# Design review: a helical minibinder against NusB

The target is NusB, a bacterial transcription antitermination protein, here from Ferrovum. The site is a mostly helical surface bordered by loops, where aromatic and aliphatic side chains lie among polar groups.

Target sequence: MKSARRLAREGVVQGLYSWQMTGDTMAHISQHILSQNHMARADMPLMKSYLQGIHDAIEELNVFVAPYLDRDLDSVSPIEKSILWLAAYELRHSLDTPFRVIINEAVEIAKSFGATDGHKYINGVIDKMALDVRPKEVKLIKG

Starting binder sequence: MTEEEKKERLRQLLAEIAVGLAFGGKRILKEALEEGLMTKEEVEEQIRKIDEAERAIARIARRL

Folding the sequences together gives this model.
């Protein structure tokens, strides 16, 4: 059974996907996502906070993520872009969340909703981002 | 309705279809694999088709 926090992160990825398609407000996007039956147990405050935070920081996140990609950000699929935005936001702004949790959550979401083997690409990108943003945490674990 | 209001409505409808495919469709396919109703190869083929359809929908939405 997926945790309330995993469901919230999946909701964030879906919401960022919808936002790319429509440009609607995060408030409206959140209401729609939370109306879905499978989202009933989601951590709603986490999902709403992440959606708004990512939206408000989108230019910062785009600048941060772009150097780690093997292609233009606009060439990355909308789902993969949404996952990368979430991971980048958590790495930079959710310091209480360990980087291994951030990577694992992103990889599992990519396995569920990404292209075949897209999770490997996501993993590689986020590993590089984590090393630069959290060098002490990454060095301690990887030695 | 203004032209921009018509475009916004069509973009919203396209987004509902795209979300249904990208998240709902893949969730159903993963469940079908888990229940033994589809093989891994069958599910992967359908996911590729969903990805292709999703990209086409996104291109339409960008043109609007």
């Amino acid at each position: 059974m997926k945790s309330a926090r995993r469901l919230a992160r999946e909701g964030v990825v879906q919401g960022l996907y919808s936002w790319q398609m429509t440009g609607d407000t995060m408030a409206h996007i959140s209401q729609h996502i939370l109306s879905q039956n499978h989202m009933a147990r989601a951590d709603m405050p986490l999902m709403k906070s992440y959606l708004q935070g990512i939206h408000d920081a989108i230019e910062e996140l785009n600048v941060f993520v772009a150097p780690y990609l093997d292609r233009d950000l606009d060439s990355v699929s909308p789902i993969e872009k949404s996952i990368l935005w979430l991971a980048a936001y958590e790495l930079r702004h959710s310091l209480d969340t360990p980087f291994r949790v951030i990577i694992n959550e992103a990889v599992e979401i990519a396995k569920s909703f990404g292209a075949t083997d897209g999770h490997k690409y996501i993993n590689g990108v986020i590993d590089k981002m984590a090393l630069d943003v959290r060098p002490k945490e990454v060095k301690l674990i990887k030695g | 309705m203004t032209e921009e209001e018509k475009k916004e409505r069509l973009r919203q409808l396209l987004a509902e279809i795209a979300v249904g495919l990208a998240f709902g469709g893949k969730r159903i396919l993963k469940e079908a694999l888990e229940e033994g109703l589809m093989t891994k190869e069958e599910v992967e083929e359908q996911i590729r088709k969903i990805d292709e359809a999703e990209r086409a929908i996104a291109r339409i939405a960008r043109r609007l």

The 64-residue binder meets this site with two helices. On its helix 1, A15 rests against target M21, A18 against target Y17, and V19 against target Q14 and Y17, while F23 sits among target V13, Q14, Y17 and F113. Farther along, binder K26 and K30 hydrogen-bond to the target backbone at F113 and K111, respectively, and binder R27 bonds to target H38. From helix 2, binder E54 makes a hydrogen bond to target Y17.

Every structure and outcome here comes from computation, with no affinity measured. Each step makes one swap in the binder and compares it with the baseline, the best design so far.

## 1. G24N

G24N leaves predicted binding about the same and is not carried forward. The glycine on helix 1 has no consistent target contact, and asparagine only grazes target Q36 and H38. There appears to be room for a side chain here, but this amide finds no firm partner.

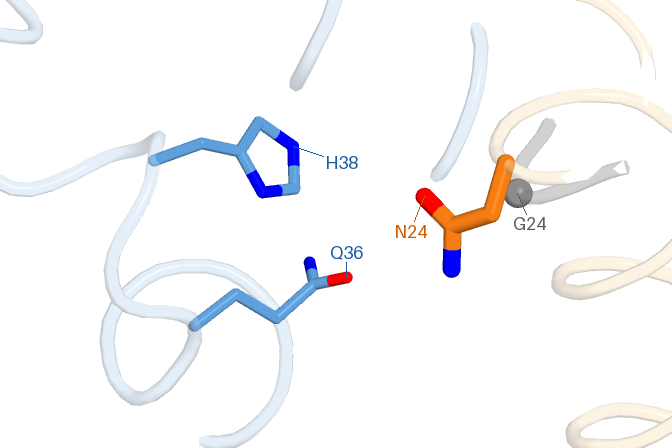
G24N is shown near target Q36 and H38, with the old residue in gray, the new side chain in orange and target residues in blue. The close-ups each come from a single predicted structure, whose polar contacts are dashed; only those that persist from model to model count as bonds in the text.

## 2. A15N

With A15N, predicted binding is far stronger, and this variant becomes the baseline. Alanine at this helix 1 position contacts only target M21. Asparagine keeps that contact, adds packing against target S18 and T22, and hydrogen-bonds to S18. Its short amide can donate or accept a hydrogen bond, which suits a nearby serine hydroxyl.

Elsewhere, binder Q12 gains a hydrogen bond to target D24, and binder A61 settles against target M21. The benefit may therefore reflect a better seating of this whole end of the binder as well as the bond to serine.

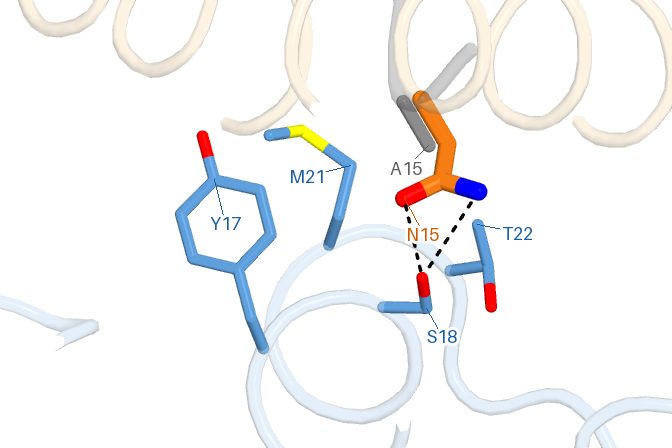
A15N is shown with target Y17, S18, M21 and T22.

## 3. E44N

E44N ranks worse, so the glutamate stays. On helix 2, E44 brushes target T116, whereas the shorter, neutral asparagine has no lasting contact. So faint an interaction hardly explains the result. Losing the charge could matter, as could asparagine's lower preference for helices.

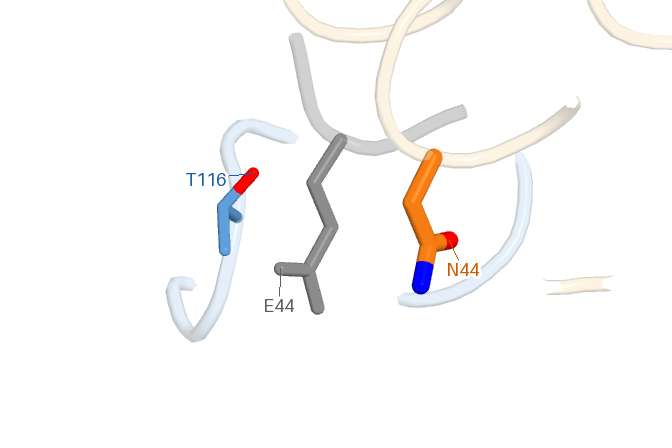
E44N is shown beside target T116.

## 4. E16T

The E16T swap is computed to be unfavorable and is dropped. Glutamate on helix 1 just reaches target H32, and threonine loses that touch. A long carboxylate side chain is plausibly a better partner for the histidine, and threonine's branching near the backbone may also be a cost within a helix.

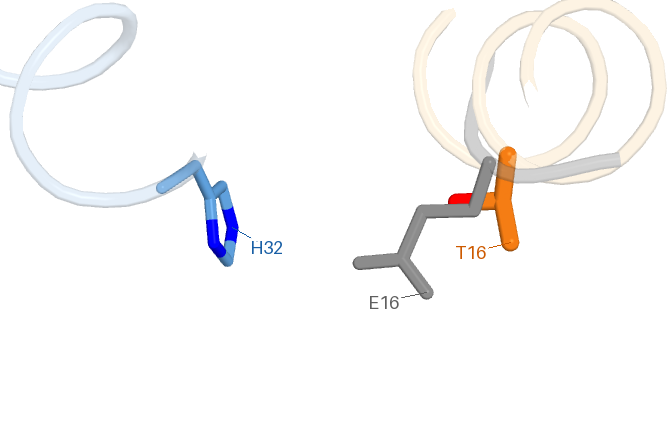
E16T is shown beside target H32.

## 5. R11E

Predicted binding is weaker with R11E, and the baseline keeps arginine. Both side chains make only glancing contact from helix 1 with target M21 and T22, so the contacts do not explain the difference. Reversing the charge may be unhelpful at the end of the site that carries target D24.

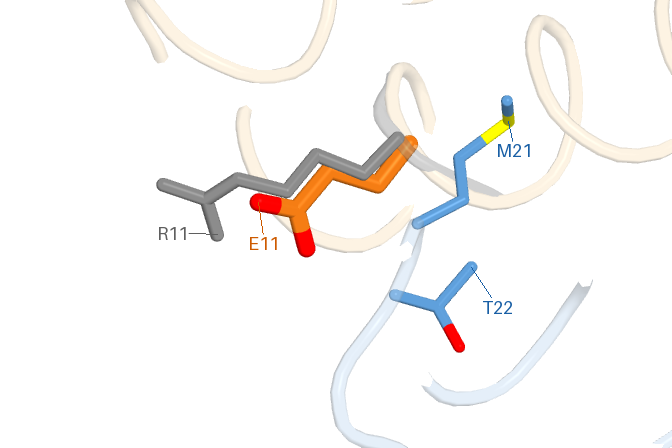
R11E is shown with target M21 and T22.

## 6. F23Y

F23Y ranks far worse and is set aside. In the baseline, this helix 1 phenylalanine nestles among target V13, Q14, Y17, I79 and F113. With tyrosine, the binder can no longer be placed reliably on the target. The only addition is a hydroxyl, which suggests that this largely nonpolar pocket lacks either the room or a hydrogen-bond partner for it.

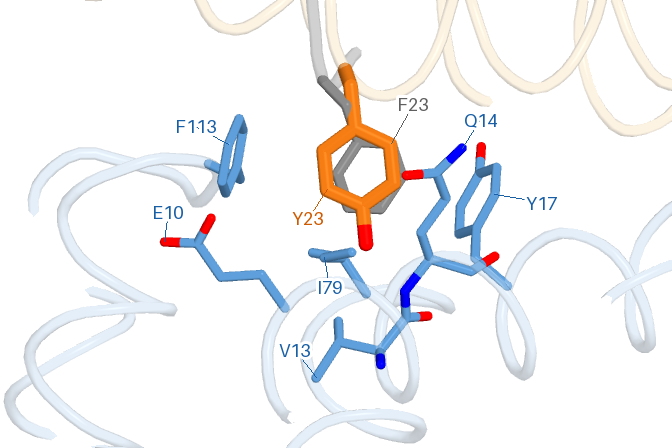
F23Y is shown among target E10, V13, Q14, Y17, I79 and F113.

## 7. R11Y

R11Y weakens predicted binding, so arginine again remains. Tyrosine lies against target T22, where arginine only skims target M21 and T22, yet the closer contact brings no benefit. Both replacements tried here remove a positive charge and a long, flexible side chain, and either feature may matter more than local packing.

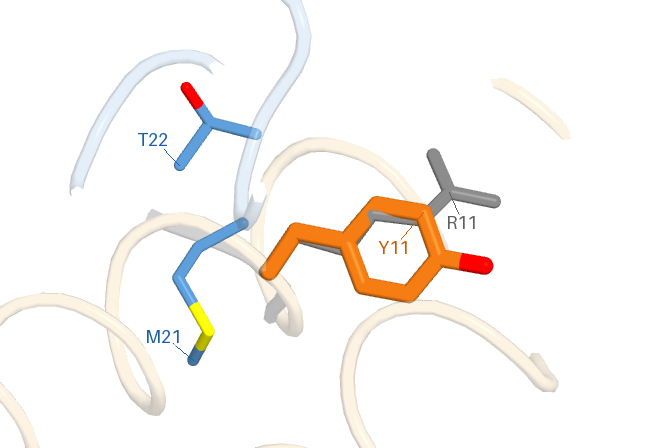
R11Y is shown with target M21 and T22.

## 8. A61V

A61V is computed to be favorable and joins A15N in the baseline. Near the end of helix 2, both alanine and valine lean on target M21. The partner is unchanged, so the likely gain is that valine's extra methyl groups cover more of the methionine's nonpolar surface.

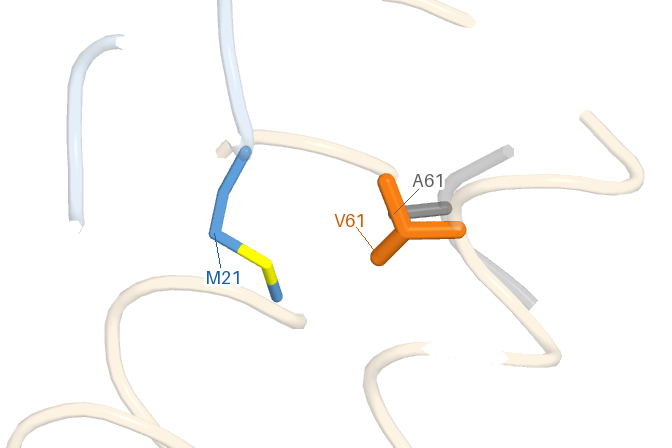
A61V is shown beside target M21.

## 9. N15Q

N15Q makes predicted binding far weaker and is not kept. Asparagine hydrogen-bonds to target S18 while fitting against S18, M21 and T22, but the glutamine variant has no dependable bound arrangement. Glutamine carries the same amide one methylene farther out. The position therefore seems to depend on reach, with the longer chain perhaps overshooting the serine or crowding its neighbors.

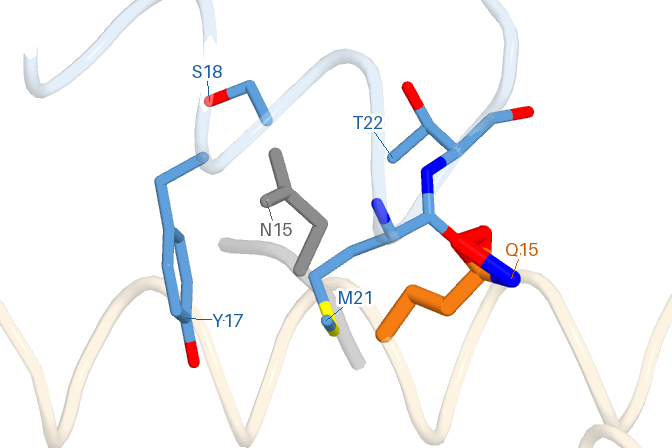
N15Q is shown with target Y17, S18, M21 and T22.

## 10. K26L

The K26L variant ranks far worse, leaving the baseline as it is. From helix 1, lysine lies along target F113 and hydrogen-bonds to its backbone. With leucine, the position of the binder becomes uncertain. Leucine offers nonpolar surface but has no side-chain donor for a backbone carbonyl, so loss of that bond is a likely cause.

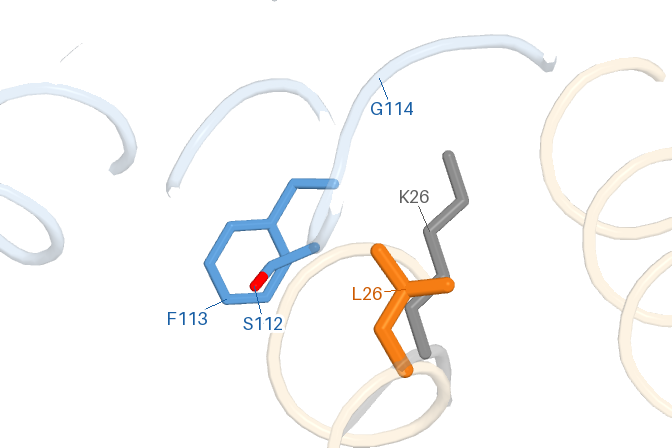
K26L is shown with target S112, F113 and G114, with the variant laid onto the baseline's pose.

## 11. A22G

A22G is computed to be highly unfavorable, and alanine stays. This helix 1 residue only lightly touches target I79 and F113, yet the glycine variant yields no trustworthy model of the complex. Those contacts alone do not account for so large a drop. With binder glycines already at positions 20, 24 and 25, another may loosen the stretch of helix that presents F23 and K26.

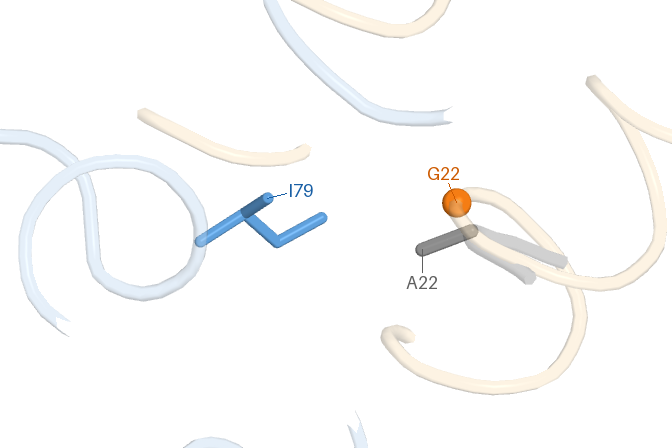
A22G is shown beside target I79.

## 12. E54K

Predicted binding is far weaker after E54K, and the swap is discarded. Glutamate on helix 2 rests against target Y17 and hydrogen-bonds to it, while lysine merely brushes target Y17, I79 and F113. A hydrogen bond from binder E16 to target H32, present in this baseline, also disappears. Lysine cannot accept a bond from the tyrosine hydroxyl as a carboxylate can, and the loss on the other helix suggests that the disturbance spreads across the interface.

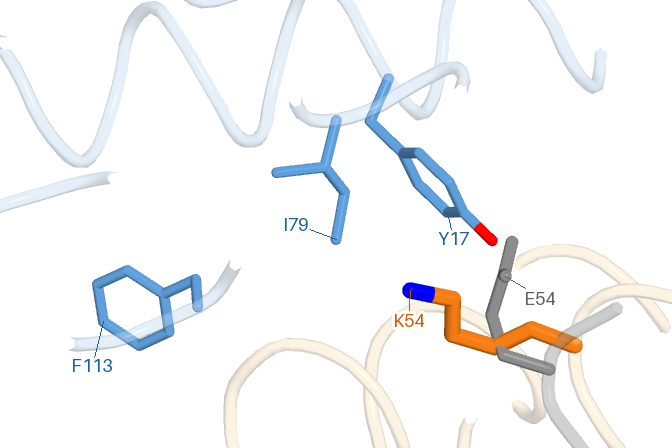
E54K is shown with target Y17, I79 and F113.

## 13. K26Y

K26Y ranks far below the baseline, so lysine is retained. Where lysine packs against target F113 and bonds to its backbone, tyrosine leaves the complex without a well-defined arrangement. Its hydroxyl can donate a hydrogen bond, but from a rigid, uncharged ring. Together with K26L, this points to a need for lysine's flexible reach and charged tip.

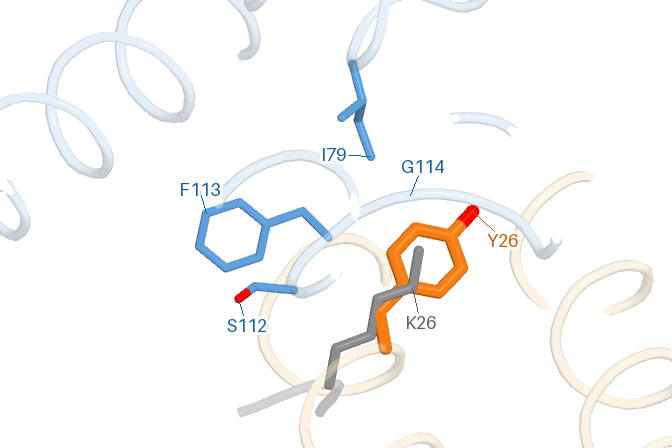
K26Y is shown with target I79, S112, F113 and G114.

## 14. A58V

A58V strengthens predicted binding and enters the baseline alongside A15N and A61V. Alanine on helix 2 scarcely reaches target M21, whereas valine fits against both M21 and target P78. One turn from binder V61, the larger side chain probably fills a gap beside the same nonpolar patch.

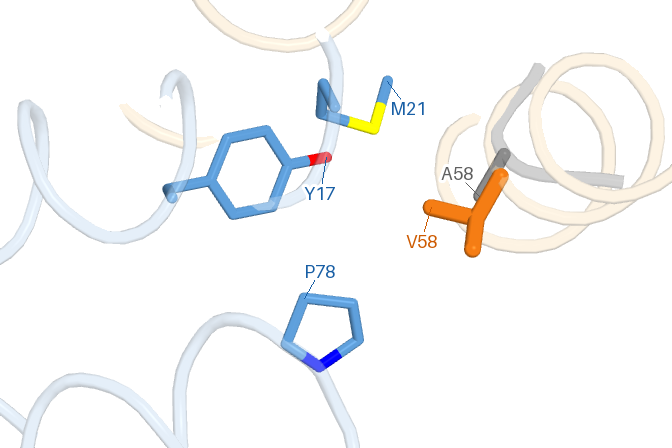
A58V is shown with target Y17, M21 and P78.

## 15. F23Q

F23Q is computed to be strongly unfavorable and is not adopted. Phenylalanine contacts target V13, Q14, Y17, I79 and F113, while the glutamine variant cannot be positioned with confidence. A flexible polar chain is probably a poor substitute for the ring. Both glutamine and tyrosine add polarity here, consistent with a pocket that prefers a wholly nonpolar occupant.

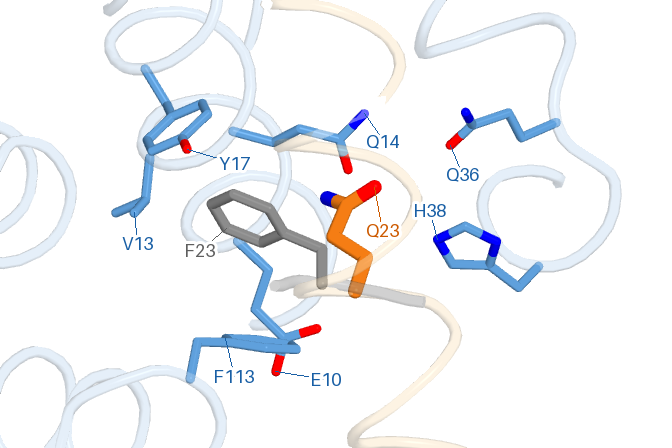
F23Q is shown with target E10, V13, Q14, Y17, Q36, H38 and F113, with the variant laid onto the baseline's pose.

## 16. N15A

N15A, a return to the starting residue, ranks worse, so asparagine stays. Alanine keeps its contact with target M21 but gives up the hydrogen bond to target S18 and the packing against S18 and T22. The bond from binder Q12 to target D24 goes too. This largely mirrors step 2 and indicates that asparagine still contributes with both new valines present.

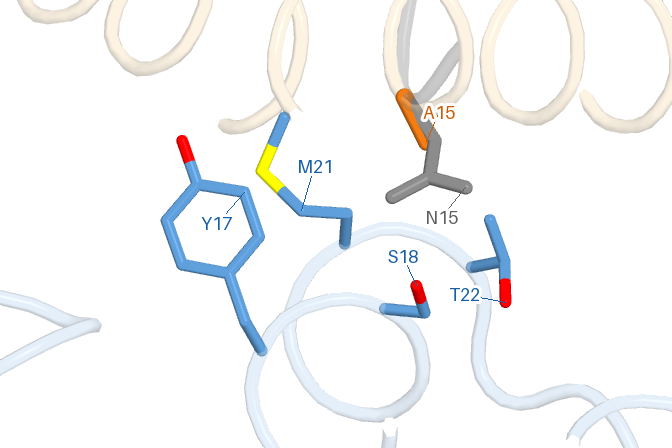
N15A is shown with target Y17, S18, M21 and T22.

## 17. Q12D

With Q12D, the ranking is essentially unchanged, and the baseline keeps glutamine. On helix 1, Q12 lies against target T22 and hydrogen-bonds to target D24, while aspartate only grazes T22. That bond thus appears dispensable, which suggests that the benefit of binder N15 owes more to its own contacts than to the accompanying Q12 bond.

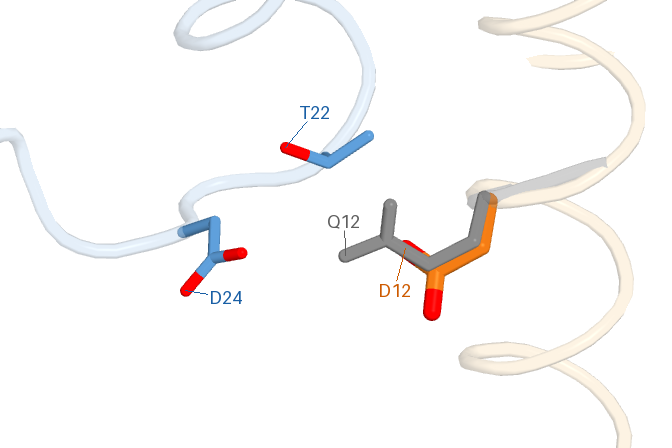
Q12D is shown with target T22 and D24.

## The resulting design

The best design overall is A15N+A58V+A61V, the baseline since step 14. It ranks far better than the start, and its interface is predicted with confidence.

Final binder sequence: MTEEEKKERLRQLLNEIAVGLAFGGKRILKEALEEGLMTKEEVEEQIRKIDEAERAIVRIVRRL

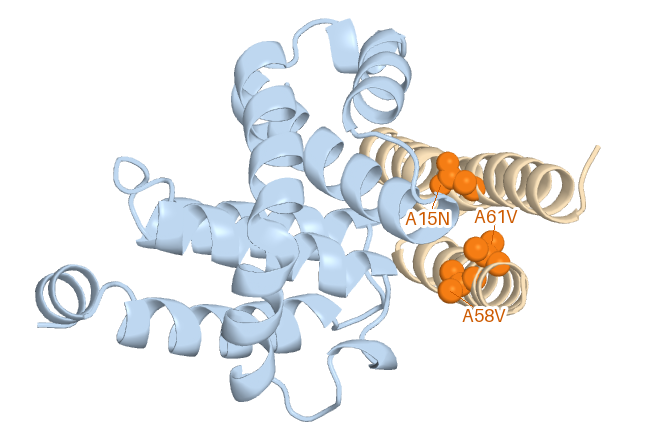
The whole final complex is shown with the target in pale blue, the binder in pale orange and the side chains of A15N+A58V+A61V as orange spheres.

## What this target wants from a binder

The predictions favor a nonpolar center held by well-placed polar groups. Phenylalanine at binder position 23 occupies the pocket formed by target V13, Q14, Y17, I79 and F113, with alanine preferred to glycine beside it at 22. Around this center, they favor asparagine at binder 15 for target S18, lysine at binder 26 for the target backbone at F113 and G114, and glutamate at binder 54 for target Y17. Valine is preferred to alanine at binder 58 and 61, where both cover target M21 and V58 also reaches target P78.

At the margins, binder R11, E16 and E44 outrank the replacements tried, while G24N and Q12D make little difference. Binder A18, V19, R27, K30 and D51 also contact the target in the final model, but their preferences are untested.

The swaps to avoid most, by their predicted cost, are those that add polarity at binder position 23, lengthen the amide at 15, put leucine or tyrosine at 26, reverse the charge at 54 or introduce glycine at 22.